The target is a DUF1330 domain-containing protein from unclassified Mesorhizobium.

Target sequence: MYLVQILLPCSDNRGQPFAQEDFDRVKEELASRFEGVTAYLQAPADGLWKKGAESNADKIVIFEVMANEVDLSDWRGRRIALERWFRQEKVVIRYMPITLV

Starting binder sequence: SDYDEIFLLFRNNKLIMVADDLEEVEEELGFDVELEKKNGDENYLVGKVEIDGVKYTVAVWRRPR

Predicted structure:
Amino acid sequence: MYLVQILLPCSDNRGQPFAQEDFDRVKEELASRFEGVTAYLQAPADGLWKKGAESNADKIVIFEVMANEVDLSDWRGRRIALERWFRQEKVVIRYMPITLV
Amino acid sequence: SDYDEIFLLFRNNKLIMVADDLEEVEEELGFDVELEKKNGDENYLVGKVEIDGVKYTVAVWRRPR
Repeated sequence: MYLVQILLPCSDNRGQPFAQEDFDRVKEELASRFEGVTAYLQAPADGLWKKGAESNADKIVIFEVMANEVDLSDWRGRRIALERWFRQEKVVIRYMPITLV
Repeated sequence: SDYDEIFLLFRNNKLIMVADDLEEVEEELGFDVELEKKNGDENYLVGKVEIDGVKYTVAVWRRPR
């Protein structure tokens, strides 16, 4: 079994936050294919030292799914779609083997 | 148009194409697909069709510019 992580920015390249609907679409599409989709907010360590209105500029949204298999052509396609949707040159999608207890 | 949009083609829940317009998707499929709002959302359209046991989903994600 695998854990797949998708790392997305909270804000666009001009510092404007993405709408909640942008993340809801990712969640809905993943939930149509995978069970146990989780999304959470994570900040880089240096981003945690910043205060005020810019505190979300360094934060990311992480989507996690669990899958029995990782189809690389599917995940590459999903990466391309997310790069277009979030206007990113690179979106990180990574996976690791896991064991459920 | 007044939207940013992308077109997604799924075959058996696997993403096989990302396109800039519906015609590109319909050329890949070989037929037209009817799109409907998902839960009344004008910015999220979905069309589904099944041919010979293969399930296709076309999704359109939009947002105002």

Every structure and every binding outcome below is a computer prediction, estimated from modelled interfaces; nothing here has been measured in a laboratory.

Trial 1. The starting design serves as the first reference, and two mutations go in together: Leu15→Ile and Tyr44→Asn. Is the double variant going to bind the target worse?

Result: No, better, according to the prediction. Both mutations are carried forward. Binder residue 15 lies on the second strand, where its backbone hydrogen-bonds to target Asp74 and its side chain rests against Gly77 and Arg78. Isoleucine keeps all of this. Residue 44, on the third strand, touches target Arg25 and Glu28 as tyrosine but only Arg25 as asparagine. The contacts don't show where the gain comes from, and the pair alone can't say which mutation earned it.

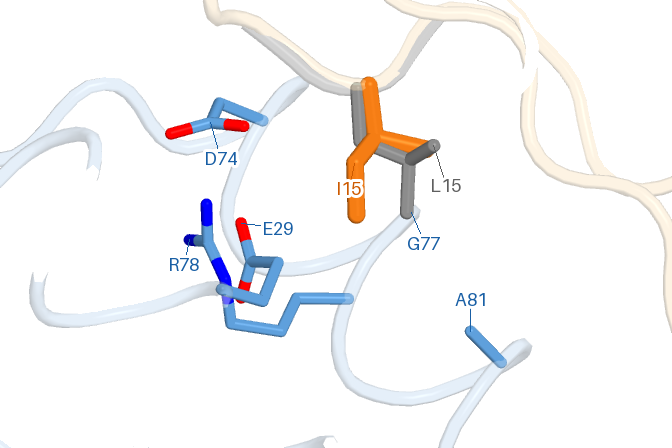
Close-up of Leu15→Ile, with the old side chain in gray, the new one in orange and target residues Glu29, Asp74, Gly77, Arg78 and Ala81 in blue. Dashes in these pictures mark polar contacts in a single prediction; only those that persist from model to model count as bonds in the text.

Trial 2. The new reference has Ile15 and Asn44. So if I introduce Ile15→Arg, does binding go down?

Result: Yes, it drops a long way in the prediction, and the reference stays as it was. Ile15 was lying against target Gly77 and Arg78 while its backbone bonded to Asp74. With arginine there, the model can no longer place the binder with any confidence, so there are no new contacts to read. A likely reason is charge: the mutation puts a second positive side chain beside the target's Arg78.

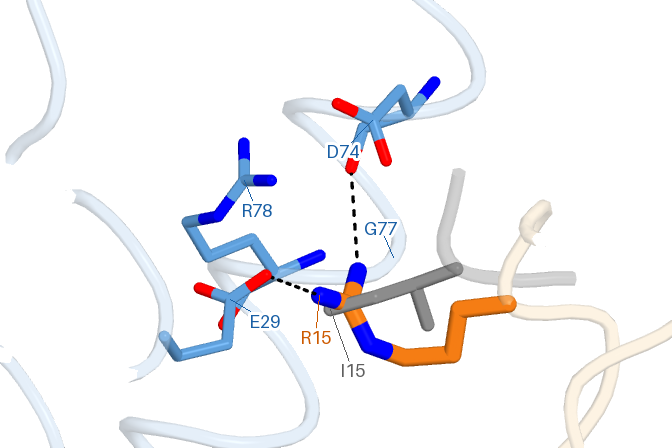
Close-up of Ile15→Arg, with target residues Glu29, Asp74, Gly77 and Arg78.

Trial 3. Two mutations again: Asp20→Glu, in a loop, and Arg63→Leu, on the fourth strand. Does the binder bind the target better with them?

Result: No, far worse, by the model's estimate. Neither mutation is kept. In the reference, Asp20 forms a salt bridge with target Arg84. Arg63 forms one with target Asp22, and its side chain also hydrogen-bonds to the backbone of Trp85 and lies against that residue. The variant yields no reliable placement. Leucine can offer neither the charge nor the hydrogen bond of arginine, which may matter here, but with two changes at once the blame can't yet be assigned.

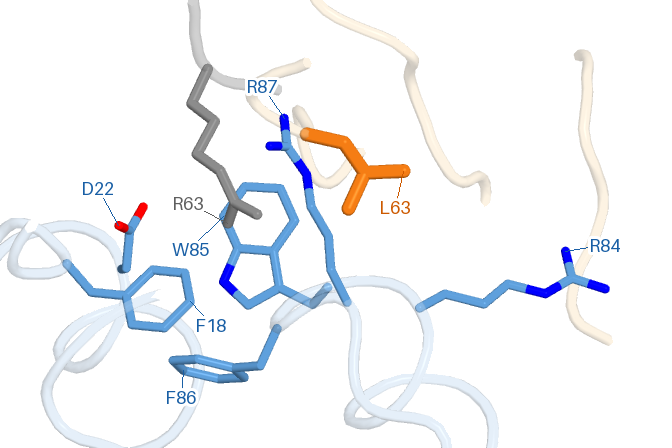
Close-up of Arg63→Leu, the variant laid onto the earlier design's pose, with target residues Phe18, Asp22, Arg84, Trp85, Phe86 and Arg87.

Trial 4. Now a single mutation, Asn44→Tyr, which restores the starting residue while Ile15 stays. After it, does the binder bind the target more or less avidly?

Result: More avidly, it seems, so Tyr44 joins Ile15 in the reference. Asn44 reached only target Arg25; Tyr44 touches both Arg25 and Glu28. The gain comes even though binder Lys38 loses its salt bridge with Glu28. The larger aromatic side chain probably covers more of the target helix. This also clarifies the first trial: the reference now differs from the starting design only at residue 15, so the predicted benefit over the start belongs to isoleucine, and Asn44 was holding it back.

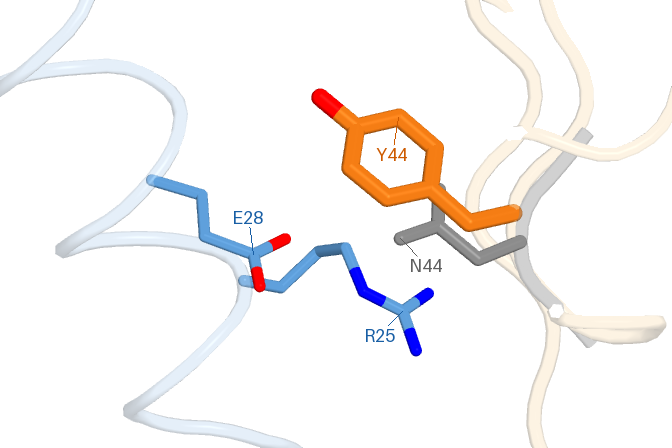
Close-up of Asn44→Tyr, with target residues Arg25 and Glu28.

Trial 5. Two mutations together: Leu8→Trp on the first strand and Val18→Ala on the second. Is this variant going to bind the target worse?

Result: Yes, worse, in the prediction, and the reference is unchanged. Leu8 had only slight contact with target Ala81, and tryptophan makes a fuller one. Val18 was touching Ile80, Ala81 and Arg84; alanine keeps Ala81 and the backbone hydrogen bond to Arg84 but loses the rest. Binder Ile6 and Trp61 each gain a contact, with Arg84 and Val26. Alanine's smaller size may explain the loss, though the two mutations were never separated.

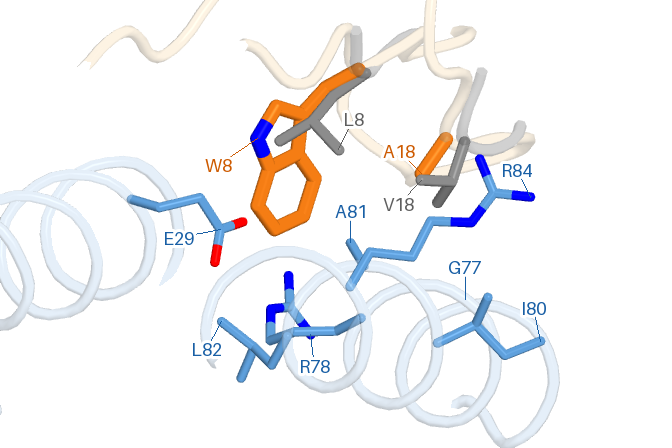
Close-up of Val18→Ala and Leu8→Trp, with target residues Glu29, Gly77, Arg78, Ile80, Ala81, Leu82 and Arg84.

Trial 6. Neighbors on the second strand change together: Lys14→Phe and Ile15→Pro. So if I introduce both, does binding go down?

Result: Yes, the predicted drop is large, and neither is kept. Lys14 had a salt bridge with target Asp71 and also lay against Asp74, while Ile15 held its backbone bond to Asp74 and its contacts with Gly77 and Arg78. The model finds no dependable arrangement for the variant. Phenylalanine has no positive charge to offer Asp71, which probably contributes, but the share due to each mutation is unknown.

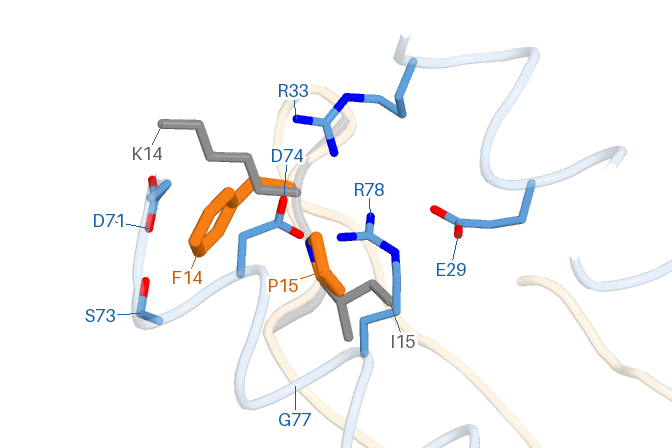
Close-up of Ile15→Pro and Lys14→Phe, the variant laid onto the earlier design's pose, with target residues Glu29, Arg33, Asp71, Ser73, Asp74, Gly77 and Arg78.

Trial 7. Does the binder bind the target better with Ile6→His, on the first strand?

Result: No, far worse, as modelled, so Ile6 stays. Ile6 nestles against target Ala81 and Trp85. Once histidine replaces it, the predicted complex loses its definition. The likely reason is polarity: histidine is a poorer match than isoleucine for a greasy patch made by an alanine and a tryptophan.

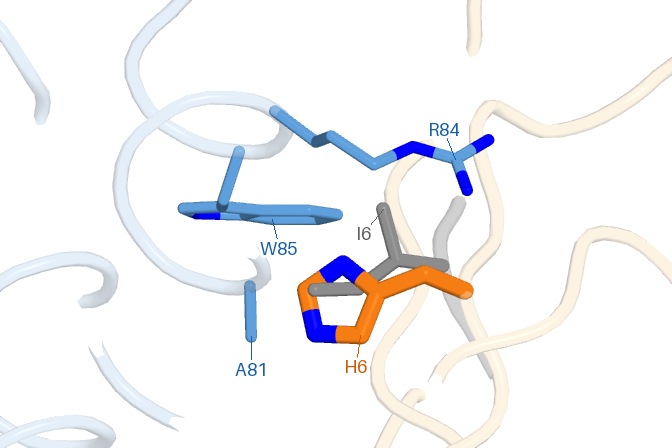
Close-up of Ile6→His, with target residues Ala81, Arg84 and Trp85.

Trial 8. After Trp61→Gln, on the fourth strand, does the binder bind the target more or less avidly?

Result: Far less avidly, it seems, and the reference keeps Trp61. This tryptophan spreads over target Arg25, Glu29 and Trp85. With glutamine, the model gives no trustworthy pose. Glutamine is smaller and not aromatic, so it probably can't cover the same surface.

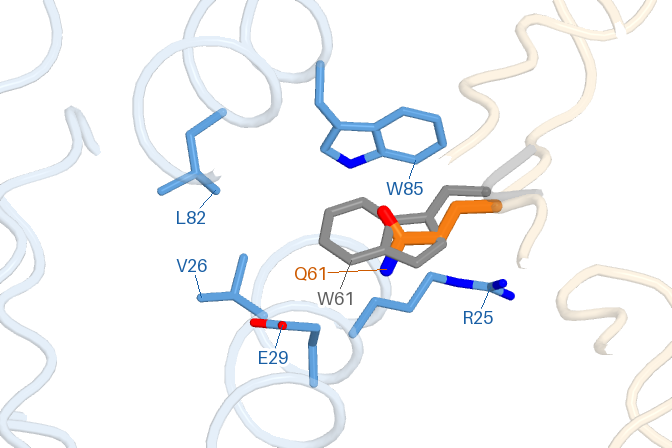
Close-up of Trp61→Gln, with target residues Arg25, Val26, Glu29, Leu82 and Trp85.

Trial 9. Two mutations: Leu8→Ala and Lys14→Glu. Is this variant going to bind the target worse?

Result: Yes, far worse, in the prediction, and both are dropped. Leu8 has only its light touch on target Ala81, whereas Lys14 pairs with Asp71 and lies near Asp74. The variant's placement can't be relied on. Glutamate would set a negative charge facing two target aspartates, so repulsion is a plausible cause, though Leu8→Ala isn't ruled out as a contributor.

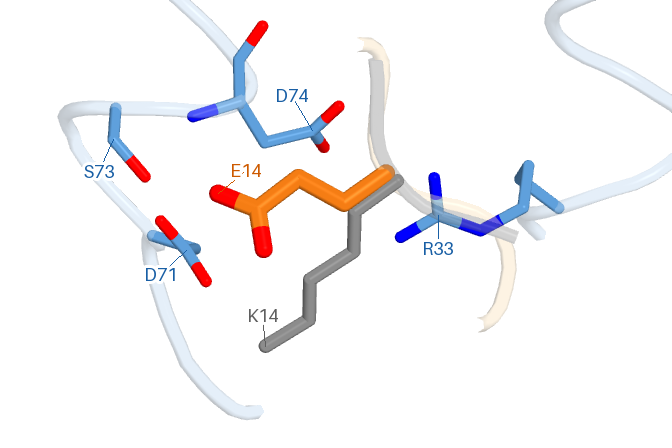
Close-up of Lys14→Glu, the variant laid onto the earlier design's pose, with target residues Arg33, Asp71, Ser73 and Asp74.

Trial 10. Arg63 changes again, this time alone. So if I introduce Arg63→Asn, does binding go down?

Result: Yes, it drops sharply in the model, and Arg63 remains. Its salt bridge with target Asp22 and its links to Trp85 have no confident replacement. Asparagine is polar but shorter and uncharged, which suggests that polarity alone isn't enough here. Since this mutation is harmful without any partner, the loss of Arg63 probably accounts for much of the damage in the third trial too.

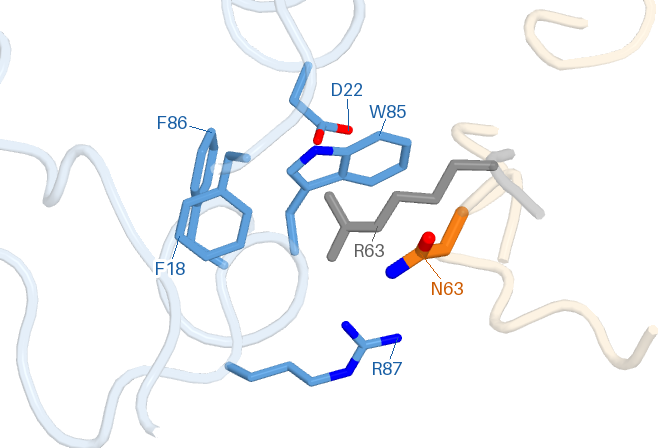
Close-up of Arg63→Asn, with target residues Asp22, Phe18, Trp85, Phe86 and Arg87.

Trial 11. Does the binder bind the target better with Asn43→Gln, in a loop?

Result: No, worse, by prediction, so Asn43 stays. The contact listed is the same before and after: a hydrogen bond from the binder's backbone at residue 43 to target Arg25. The contacts therefore don't explain the loss.

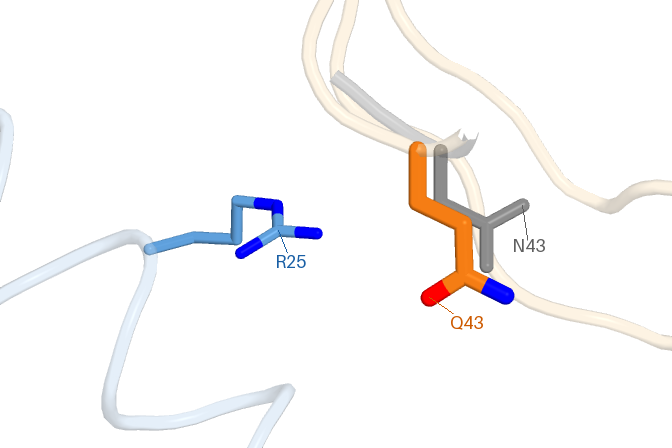
Close-up of Asn43→Gln, with target residue Arg25.

Trial 12. After Phe10→Tyr, on the first strand, does the binder bind the target more or less avidly?

Result: More avidly, it seems, and Tyr10 enters the reference beside Ile15. Phe10 lay against target Glu29. Tyr10 does the same, adds a hydrogen bond to Glu29 and reaches Arg33. Elsewhere, binder Leu8 and Trp61 gain contacts with Ala81 and Leu82, while Asn13 loses a backbone hydrogen bond to Arg33 and Arg63 no longer lies against Asp22. The likely advantage is that tyrosine keeps the aromatic ring and adds a polar group beside charged neighbors.

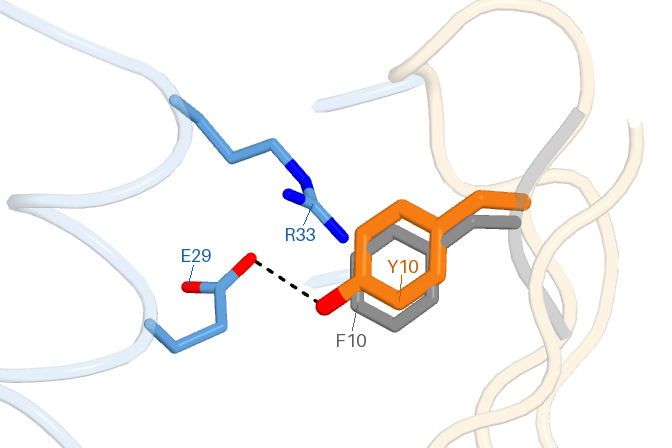
Close-up of Phe10→Tyr, with target residues Glu29 and Arg33.

Trial 13. Is the Asp20→Asn variant going to bind the target worse?

Result: No, about equally, in the prediction; the reference keeps Asp20. The salt bridge with target Arg84 gives way to a hydrogen bond with the same residue. A polar partner for Arg84 seems to suffice at this loop position, with or without a full negative charge.

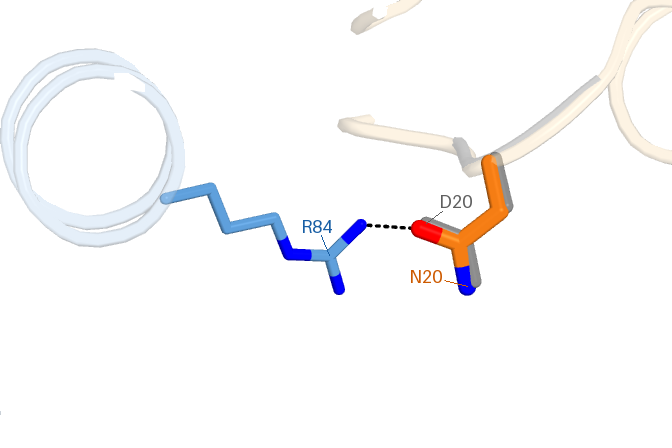
Close-up of Asp20→Asn, with target residue Arg84.

Trial 14. Two mutations: Tyr10→Phe, which reverses an earlier gain, and Asn43→Asp. So if I introduce both, does binding go down?

Result: Yes, the predicted fall is large, and neither is kept. Phe10 gives up the hydrogen bond to target Glu29 and the contact with Arg33, although binder Asn13 regains its backbone bond to Arg33. Residue 43 keeps its backbone bond to Arg25. Losing tyrosine's polar group fits part of the drop. Asp43 may add to it, but the contacts don't show how.

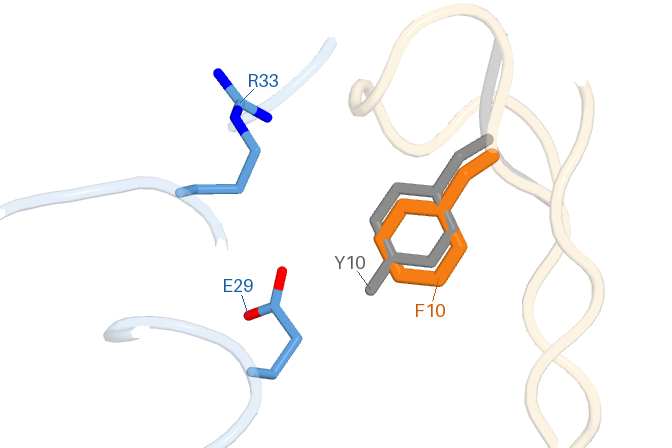
Close-up of Tyr10→Phe, with target residues Glu29 and Arg33.

Trial 15. Does the binder bind the target better with Ile6→Val?

Result: No, about the same, as modelled, so the reference stands. Valine still rests against target Ala81 and Trp85 and also touches Arg84, and binder Arg63 regains its contact with Asp22. Valine is slightly smaller but just as nonpolar, which probably explains why it is tolerated where histidine was not.

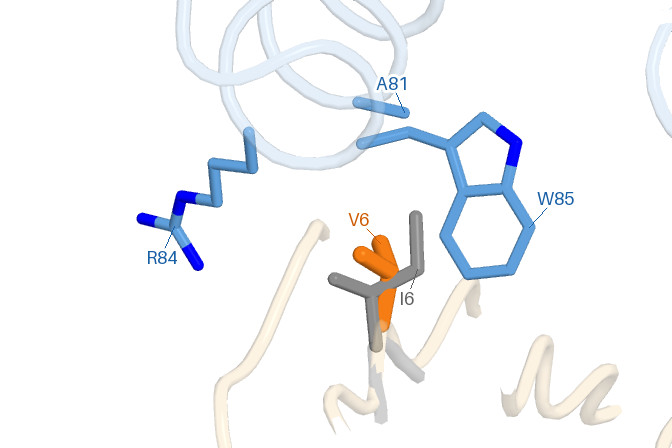
Close-up of Ile6→Val, with target residues Ala81, Arg84 and Trp85.

Trial 16. Two mutations: Ile15→Thr and Trp61→Gln. After them, does the binder bind the target more or less avidly?

Result: Far less avidly, it seems, and both are rejected. Thr15 adds a side-chain hydrogen bond to target Asp74 but loses Arg78. Gln61 still touches Arg25 and Trp85 but not Glu29 or Leu82. Tyr10 also loses its contacts with Glu29, and Leu8 its contact with Ala81. Replacing the large aromatic Trp61 was already very costly alone, so it probably matters here; the effect of Thr15 remains unresolved.

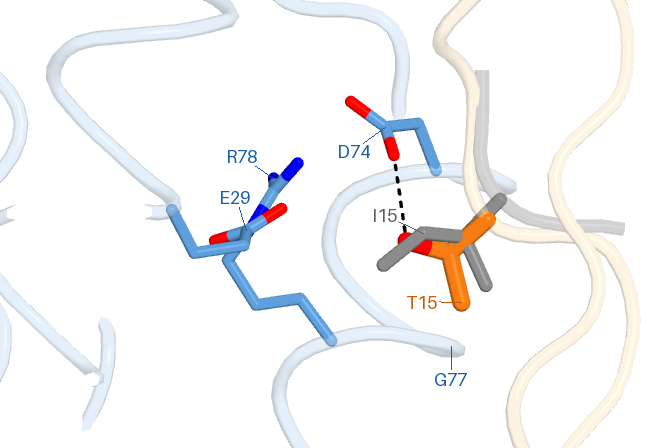
Close-up of Ile15→Thr, with target residues Glu29, Asp74, Gly77 and Arg78.

The overall best design is the reference set in the twelfth trial. It differs from the starting design by Leu15→Ile and Phe10→Tyr, and it is predicted to bind far better.

Final binder sequence: SDYDEIFLLYRNNKIIMVADDLEEVEEELGFDVELEKKNGDENYLVGKVEIDGVKYTVAVWRRPR

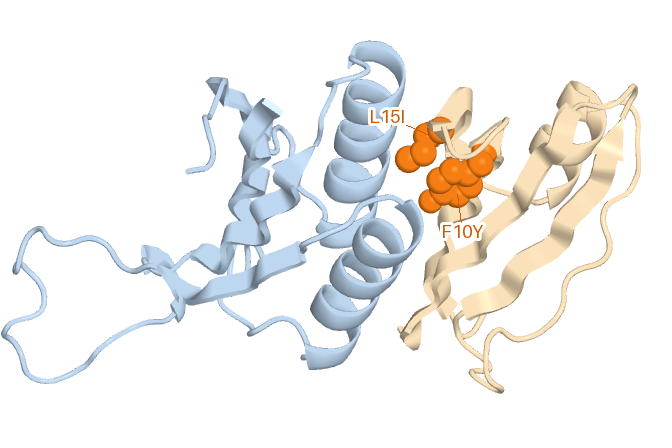
The whole final complex, with the target in pale blue, the binder in pale orange and the side chains that differ from the start shown as orange spheres.

What does this target want from a binder? The predictions favor a nonpolar side chain at residue 6, against Ala81 and Trp85: isoleucine or valine, not histidine. They favor a broad aromatic at residue 61, where glutamine fails, and tyrosine at residue 44, where asparagine does less well. At residue 10 they favor tyrosine over phenylalanine, for an aromatic ring that can also hydrogen-bond to Glu29.

Charge matters at the edges. Arginine suits residue 63, near Asp22 and Trp85, and asparagine is a poor substitute. Lysine at residue 14 suits Asp71 and Asp74; phenylalanine and glutamate both appeared in failing pairs, so the case against them is likely but not isolated. Residue 20 needs a polar partner for Arg84, and aspartate or asparagine will do.

At residue 15, isoleucine is preferred to leucine, and arginine is best avoided; proline and threonine were tested only alongside other mutations. Asn43 is worth keeping over glutamine, though the contacts don't say why. Trimming Val18 or altering Leu8 is a doubtful move, since those changes were tried only in pairs. Asp4 and Asp41, which pair with Arg87 and Arg25, were never varied, so their importance remains an open question.